# Antibody Fv variants against an acyl carrier protein

The target was an acyl carrier protein from Dialister.

Target sequence: MQDKIADLLKDINGKDRISDFNMDLFENDMLDSLGIAQLVAALEENFNIEIDPEDILPENFSTINEISALVRKYMA

Starting Fv, numbered sequentially along each chain (H: heavy, L: light; unprefixed residues are the target's): VH: QVQLVESGPALVKPTQTLTLTCSFSGFSLSTSLIGVSWIRQPPGKALEWLALIDYKDRKLYSSSLKTRLTISKDTSKSQVVLTMTNMDPVDTATYYCARAAQDIENIEILYDLWGRGTLVTVSS VL: QPVLTQPPSASGTPGQRVTISCSGSSSFIAGNNISWYQQVPGTAPKLLIYGNSQRPSGVPDRFSGSKSATSASLAISGLQSEDEADYYCAALDVRLLQPTVFGGGTKLTVL

Predicted starting complex, target first:
Amino acid sequence: MQDKIADLLKDINGKDRISDFNMDLFENDMLDSLGIAQLVAALEENFNIEIDPEDILPENFSTINEISALVRKYMA
Amino acid sequence: QVQLVESGPALVKPTQTLTLTCSFSGFSLSTSLIGVSWIRQPPGKALEWLALIDYKDRKLYSSSLKTRLTISKDTSKSQVVLTMTNMDPVDTATYYCARAAQDIENIEILYDLWGRGTLVTVSS
Amino acid sequence: QPVLTQPPSASGTPGQRVTISCSGSSSFIAGNNISWYQQVPGTAPKLLIYGNSQRPSGVPDRFSGSKSATSASLAISGLQSEDEADYYCAALDVRLLQPTVFGGGTKLTVL
């Protein structure tokens, strides 16, 4: 799951693929407000989930591991 | 001095293509989290967002107008250009360019600096 | 049905407190932070409130914002004649990848 998220982030930000799944994405310029919107759409499509708008919070997107935890919340 | 200035004003005929240039100073489109949007306002009506280009060269367009809009930037000239095809009298409006600043903590795009606007009139 | 709905007008007298609402679906309002813009007639809009309730530097503290389950509100206390303007709420629409959706605007008249 984390590897798939890293691939989606590479597609969104155009930078090298992230290997440290605990790296802060905002502090390292790997994700921003528009990037979160793009990533939500990509996560919903690739994992066949519908993320509750109330869960679209910056703390849920700060690292690949946090994004993975968010996606797992919606998978049965 | 931090400012944006739209080209114009303009008078165009129906079906013609509008080209607007936003010239700005005091900031750069290479600065992280910074972009420029075009926003229009028909006389006596609401603000309508049209397009955004940002520091990563992402280009976003209003879904209803995207087939008619093209946005580009020249960072070295501090300019953003909007092209809108097939103009119609309903497109008569004041057109603004505005600095778009991302606020990650709130997941927002904020327009903290606006040009004075330019009137575009489309008449037969 | 617009994503963000505002009353077309509001009014008050100097010194009063006036509120302007910005309504949307409960899911949209719950999931998105709201900003507010002031547009004095004949001028460009100006950022007034962001993050539902935060003021940029230079905005007087008599302007305040709040959000509830189905709406956001802009409140103006100690109303002054220069507050006569159009007011717009706005949000990033994550689902449609629109950086900004504006409300329809509210014309505030100071009597």

All structures and binding outcomes below came from computation, and none was measured.

## H:R58K and H:I109Y

H:Arg58 in CDR-H2 formed a salt bridge with Asp32 and lay against Leu34, which H:Ile109 in CDR-H3 also touched. This variant was predicted to bind far more weakly than the starting design, which remained the best so far. It could not be placed reliably on the target. Tyrosine may have crowded Leu34, but neither change was isolated.

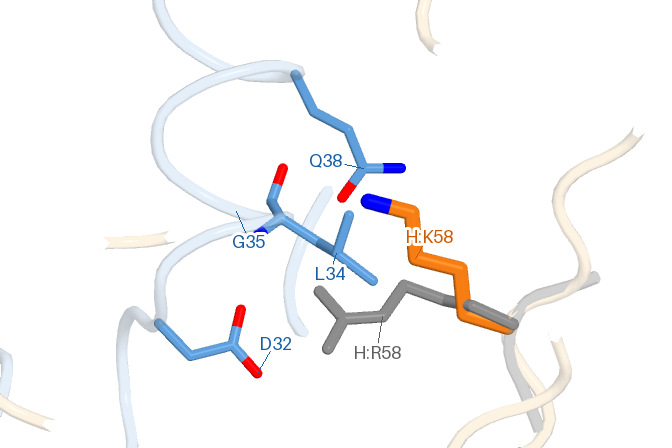
H:R58K laid onto the earlier pose near Asp32, Leu34 and Gln38, with the old side chain gray, the new one orange and target residues blue. Throughout, dashed lines are the polar contacts of just the one model drawn; the text counts only contacts that most of the models share.

## H:L52K and L:L97I

H:Leu52 in CDR-H2 grazed Leu34, while L:Leu97 in CDR-L3 rested on the helical residues Ala37 and Gln38. The modelled interaction lost much of its strength against the best design so far. H:Lys52 found no steady partner, L:Ile97 kept only Gln38, and other nonpolar contacts with Leu34 and Val40 disappeared. A charge beside hydrophobic Leu34 was one plausible cause.

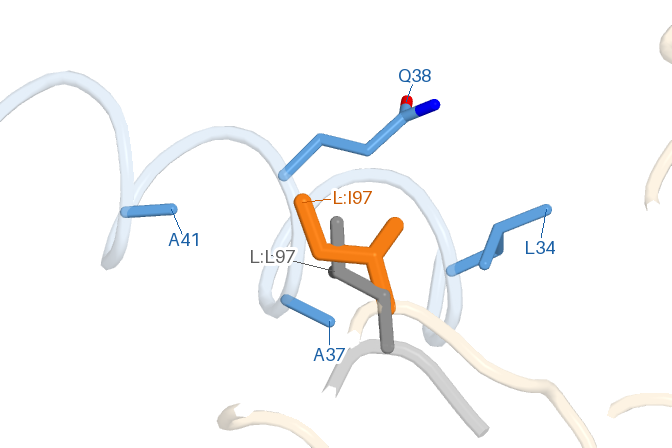
L:L97I beside Leu34, Ala37 and Gln38.

## L:S27L

L:Ser27 in CDR-L1 only just reached Pro53. With this change, the predicted complex stayed about as strong as before, and the starting design was kept. Leucine settled against the proline ring, but this apparently peripheral contact added little.

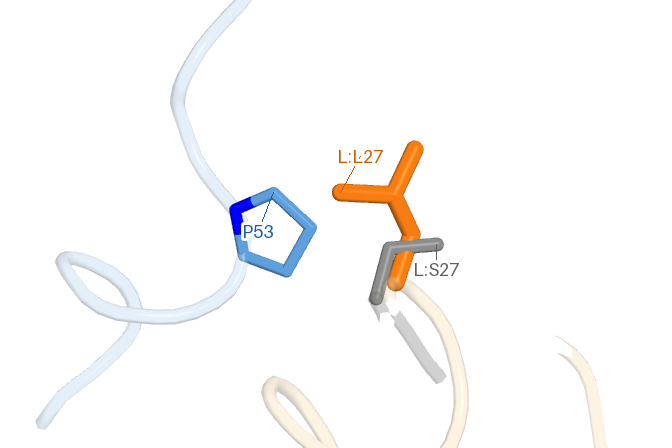
L:S27L next to Pro53.

## H:R58K and L:V94F

H:Arg58 paired with Asp32 and touched Leu34, and L:Val94 in CDR-L3 sat against Ala37, Val40 and Ile56. Between this variant and the best design so far, the better predicted binder was the existing design. H:Lys58 traded the salt bridge for a hydrogen bond to Gln38, L:Phe94 missed Val40, and L:Pro99 left Leu34. The aromatic ring may have fitted the patch poorly, though the lysine could also have contributed.

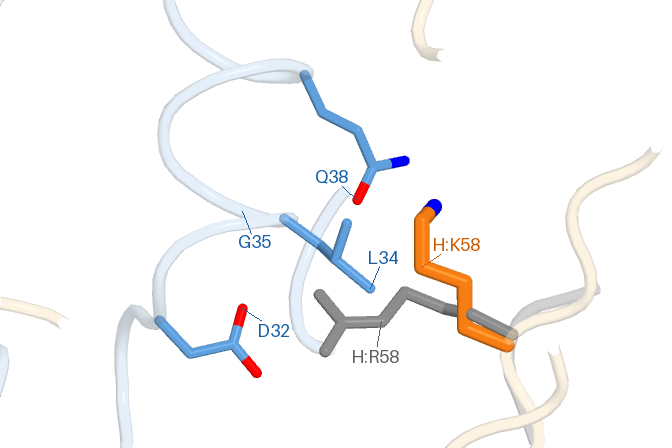
H:R58K with Asp32, Leu34 and Gln38.

## H:E105P and L:P99A

H:Glu105 in CDR-H3 brushed Pro58, and L:Pro99 in CDR-L3 leaned on Leu34. Given these changes, the model expected diminished binding, so neither was kept. H:Pro105 remained marginal and L:Ala99 had no lasting contact. L:Arg95 gained Glu50 and Pro53, but hydrogen bonds to Asp29 and Ser33 were lost. Adding one proline and removing another may have reshaped both loops.

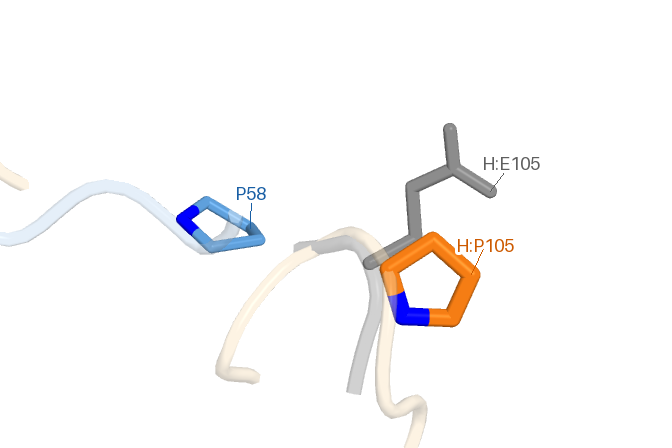
H:E105P near Pro58.

## L:R95K

L:Arg95 in CDR-L3 made a salt bridge with Glu44 and a hydrogen bond to the Ile51 backbone. This binder was predicted to bind more strongly and became the best design so far. Lysine kept both interactions and also nestled against Glu44 and Pro53. Its slimmer tip probably fitted the site more closely while supplying the same charge.

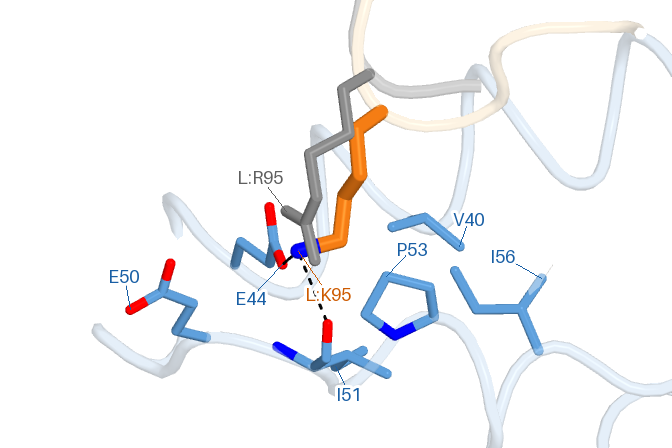
L:R95K among Val40, Glu44, Ile51 and Pro53.

## H:D54M and L:K95I

H:Asp54 in CDR-H2 sat close to the similarly charged Asp32, while L:Lys95 engaged Glu44, Ile51 and Pro53. The computed interaction fell far short of the best design so far. H:Met54 merely skimmed Leu34, L:Ile95 held nothing steadily, and H:Tyr55 lost its hydrogen bond to Asp32. Losing the lysine's interactions probably outweighed any relief from charge repulsion.

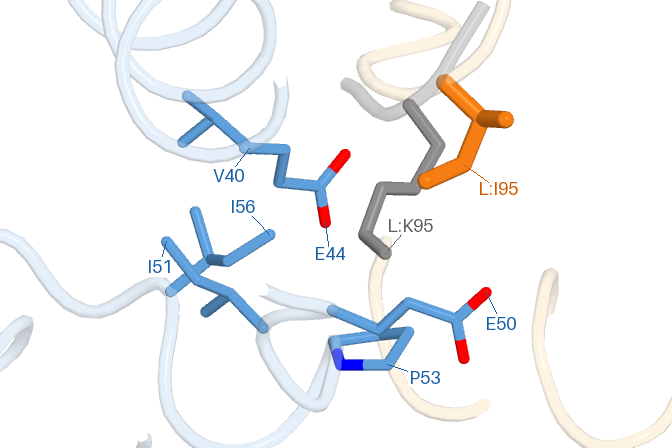
L:K95I near Glu44, Ile51 and Pro53.

## H:I107L and H:E108R

In CDR-H3, H:Ile107 covered Ile36, Ile56, Leu57 and Pro58, and H:Glu108 lightly touched Ser33. Owing to this pair, the predicted complex weakened sharply, and both changes were dropped. The new residues reached the same partners, but H:Gln102 lost its Ser33 side-chain or close packing contact and its hydrogen bond to the Leu34 backbone, and H:Arg58 lost a hydrogen bond to Gln38. Altered branching or reversed charge may have shifted the loop.

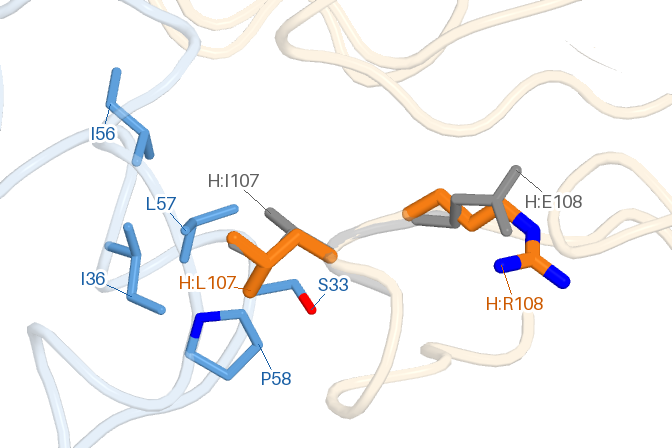
H:I107L and H:E108R with Ser33, Ile36, Ile56, Leu57 and Pro58.

## L:L92I

L:Leu92 in CDR-L3 lay at the fringe of Ser33 and Leu34. Of the two, the best design so far was predicted to bind better than this variant, and it stayed. Isoleucine made the same faint contacts, while L:Lys95 came away from Pro53. Branching nearer the backbone may have nudged the loop, although the contacts explained little.

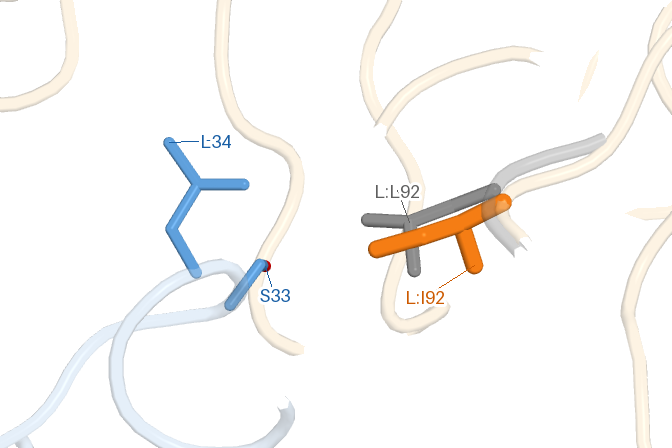
L:L92I near Ser33 and Leu34.

## H:L33R and H:Q102H

H:Leu33 in CDR-H1 rested on Asp32. H:Gln102 in CDR-H3 lay along Asp32, Ser33 and Leu34, hydrogen bonding to the first and to the backbone of the other two. Given these changes, expected binding was essentially unaltered, and neither was adopted. H:His102 kept the packing without the hydrogen bonds, while H:Arg33 formed a salt bridge with Asp29 and bonded to the Phe26 and Leu31 backbones. Gains and losses may have cancelled.

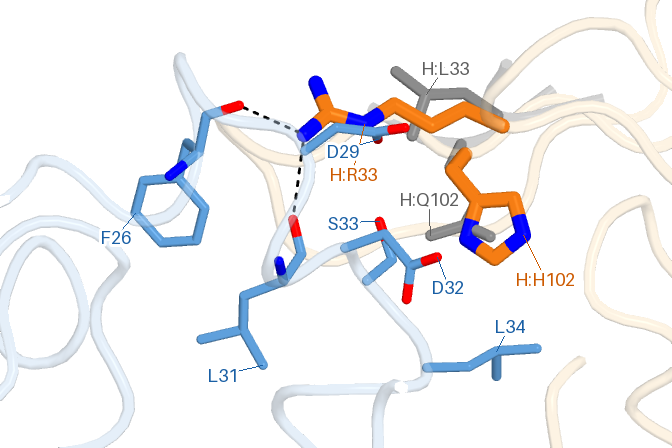
H:Q102H and H:L33R with Phe26, Asp29, Leu31, Asp32, Ser33 and Leu34.

## L:K95S

L:Lys95 reached Glu44, Pro53 and the Ile51 backbone. This binder was predicted to bind far more weakly than the best design so far. Serine made no stable contact, and neighbouring contacts with Leu34 and Gln38 also went. As a lone change, it gave the clearest evidence that this site needed a long, positively charged side chain.

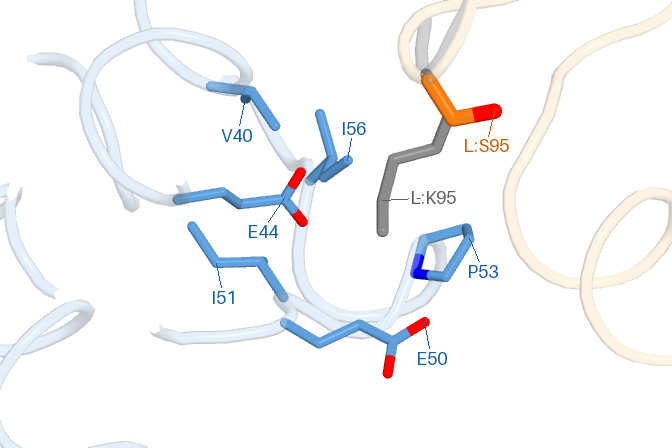
L:K95S near Glu44, Ile51 and Pro53.

## H:D54S and H:I107D

H:Asp54 faced Asp32, and H:Ile107 occupied the hydrophobic patch of Ile36, Ile56, Leu57 and Pro58. The modelled interaction lost a great deal of strength, so the best design so far stood. The binder took a different pose, with H:Asp107 hydrogen bonded to Ser33 but close to the negative Asp32, and H:Ser54 grazing Gln38. A carboxylate was probably unwelcome on the nonpolar patch.

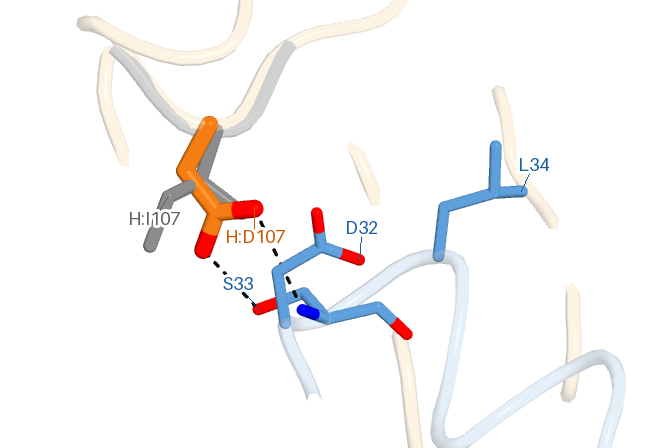
H:I107D near Asp32, Ser33 and Leu34, with the old binder laid onto the new pose.

## H:K56R and L:V94I

H:Lys56 in CDR-H2 lay near the positive Lys15, and L:Val94 touched Ala37, Val40 and Ile56. With these changes, the predicted complex strengthened, and both were carried forward. H:Arg56 remained near Lys15 but added a salt bridge and a backbone hydrogen bond with Asp29. L:Ile94 contacted Ala37 and Ile56. Arginine's broad, charged tip plausibly suited the acidic loop, though the two contributions could not be separated.

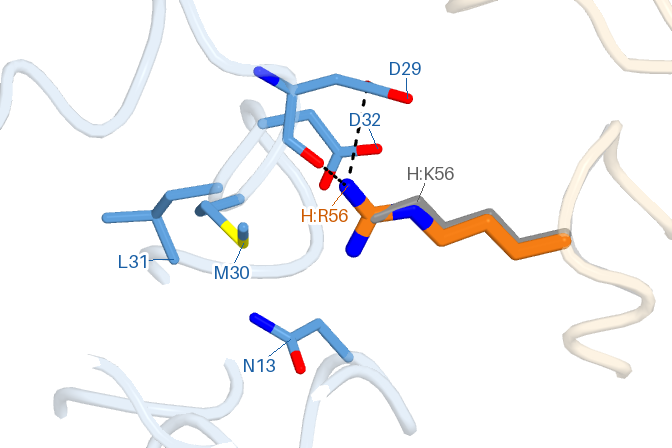
H:K56R with Asp29, Met30, Leu31 and Asp32.

## H:I107V and L:I94W

H:Ile107 spanned Ser33, Ile36, Ile56, Leu57 and Pro58, while L:Ile94 met Ala37 and Ile56. Set against this variant, the best design so far was by far the better predicted binder and was retained. The shorter H:Val107 lost Ile56 and Leu57. L:Trp94 added Ile36, but L:Lys95 lost its Ile51 hydrogen bond and L:Pro99 left Leu34. One side chain may have been too small and the other too large.

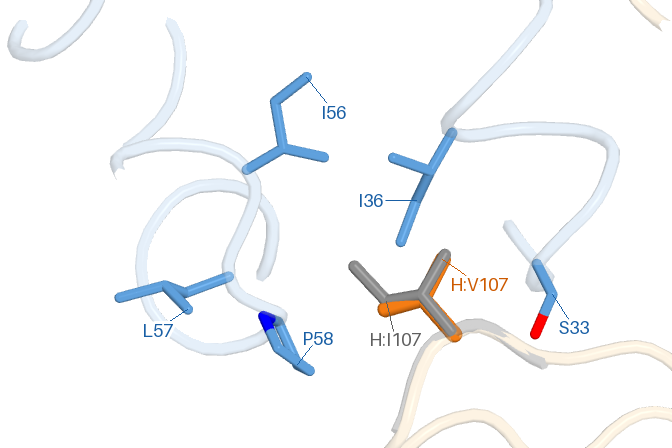
H:I107V with Ile36, Ile56, Leu57 and Pro58.

## H:E108N and L:N32H

H:Glu108 made only glancing contact with Ser33, and L:Asn32 in CDR-L1 had no consistent partner. Given these changes, the model expected improved binding, and the variant became the best design so far. The backbone of H:Asn108 hydrogen bonded to Ser33, and L:His32 just reached Pro53. Removing a negative charge near an acidic target may have helped, but neither change was tested alone.

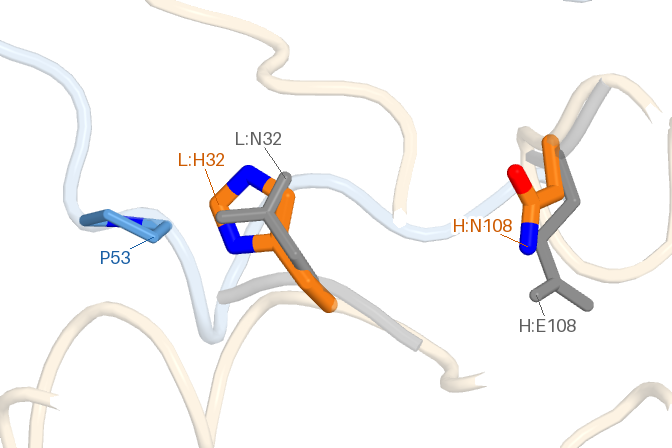
H:E108N and L:N32H, with Pro53 drawn from the target.

## H:N108F

H:Asn108 held Ser33 through a backbone hydrogen bond. This binder was predicted to bind much more weakly, so asparagine stayed. Phenylalanine lost that bond and H:Ser32 lost its bond to Asp29, although L:His32 closed in on Pro53. Since the lost bond at this position came from the backbone, the bulky ring probably acted by disturbing the loop's shape.

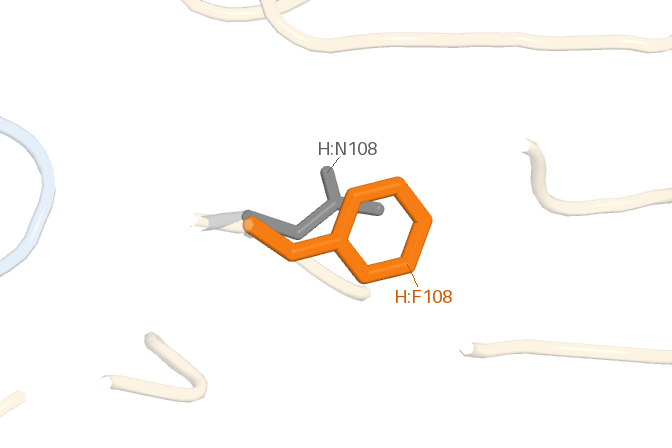
H:N108F, with no target residue close enough to be drawn.

## H:R58N and L:G31T

H:Arg58 paired with Asp32, touched Leu34 and hydrogen bonded to Gln38, while L:Gly31 in CDR-L1 skirted Pro53 and Glu54. The computed interaction roughly kept the strength of the best design so far, which was not replaced. H:Asn58 retained only the Gln38 bond, but H:Arg56 picked up the salt bridge with Asp32. L:Thr31 pressed against Pro53 and Glu54, while L:Ala30 left Glu54 and L:Lys95 fitted less closely against Glu44. Contacts seemed mostly to have been exchanged.

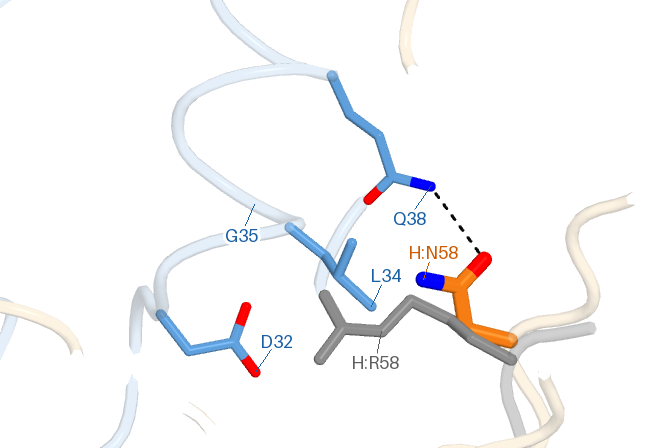
H:R58N near Asp32, Leu34 and Gln38.

## H:R58N

H:Arg58, in contact with Asp32, Leu34 and Gln38, was changed alone. The predicted complex held about as well as before, and arginine was kept. Asparagine hardly reached Gln38, yet H:Arg56 again paired with Asp32 and H:Tyr55 moved against it. These neighbours apparently made H:Arg58 dispensable in this design.

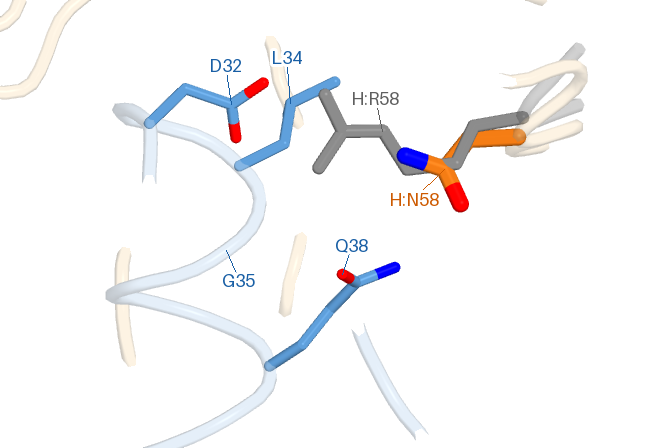
H:R58N with Asp32, Leu34 and Gln38.

## The final design

The best design overall carried H:K56R, H:E108N, L:N32H, L:V94I and L:R95K. It was predicted to bind far better than the start, with a confidently modelled interface.

Final sequences: VH: QVQLVESGPALVKPTQTLTLTCSFSGFSLSTSLIGVSWIRQPPGKALEWLALIDYRDRKLYSSSLKTRLTISKDTSKSQVVLTMTNMDPVDTATYYCARAAQDIENINILYDLWGRGTLVTVSS VL: QPVLTQPPSASGTPGQRVTISCSGSSSFIAGHNISWYQQVPGTAPKLLIYGNSQRPSGVPDRFSGSKSATSASLAISGLQSEDEADYYCAALDIKLLQPTVFGGGTKLTVL

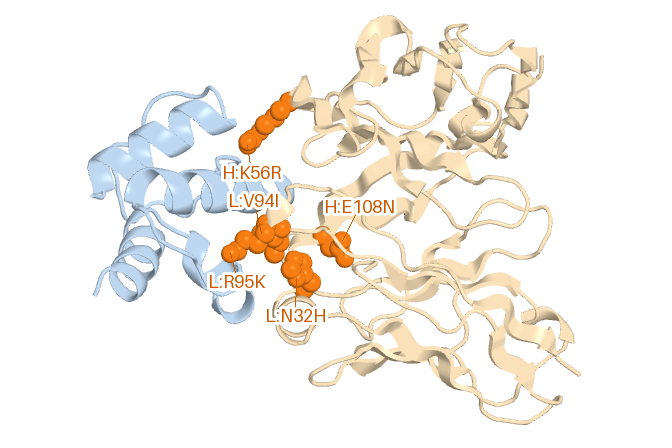
The whole final complex, with the target pale blue, the binder pale orange and side chains that differ from the start as orange spheres.

## What this target wants from a binder

The predictions favored positive, hydrogen-bonding side chains opposite the target's acidic residues. The best-supported case was L:95, where lysine served Glu44 and the Ile51 backbone better than arginine, and variants with serine or isoleucine fared far worse. At the Asp29 and Asp32 loop, the favored design used H:Arg56 and H:Arg58 with hydrogen bonds from H:Ser32 and H:Tyr55. With H:Arg56 present, asparagine could replace H:Arg58.

Ser33 and Leu34 formed the centre of the site. H:Gln102 and the backbones of H:Asp103 and H:Asn108 supplied hydrogen bonds there, while H:Leu60, H:Ile109 and L:Pro99 surrounded Leu34. On the adjoining hydrophobic surface, the predictions favored medium-sized aliphatic residues: H:Ile107 against Ile36, Ile56, Leu57 and Pro58, L:Ile94 against Ala37, Val40 and Ile56, and L:Leu97 against Ala37 and Gln38.

The predictions disfavored removing the charge at L:95, placing phenylalanine at H:108, and even swapping L:Leu92 for isoleucine. Aromatic residues at L:94 or H:109, lysine at H:52 and every replacement of H:Ile107 also appeared only in weaker predicted binders, though always alongside a second change. Extra contact with Pro53 from CDR-L1 brought no clear predicted gain by itself.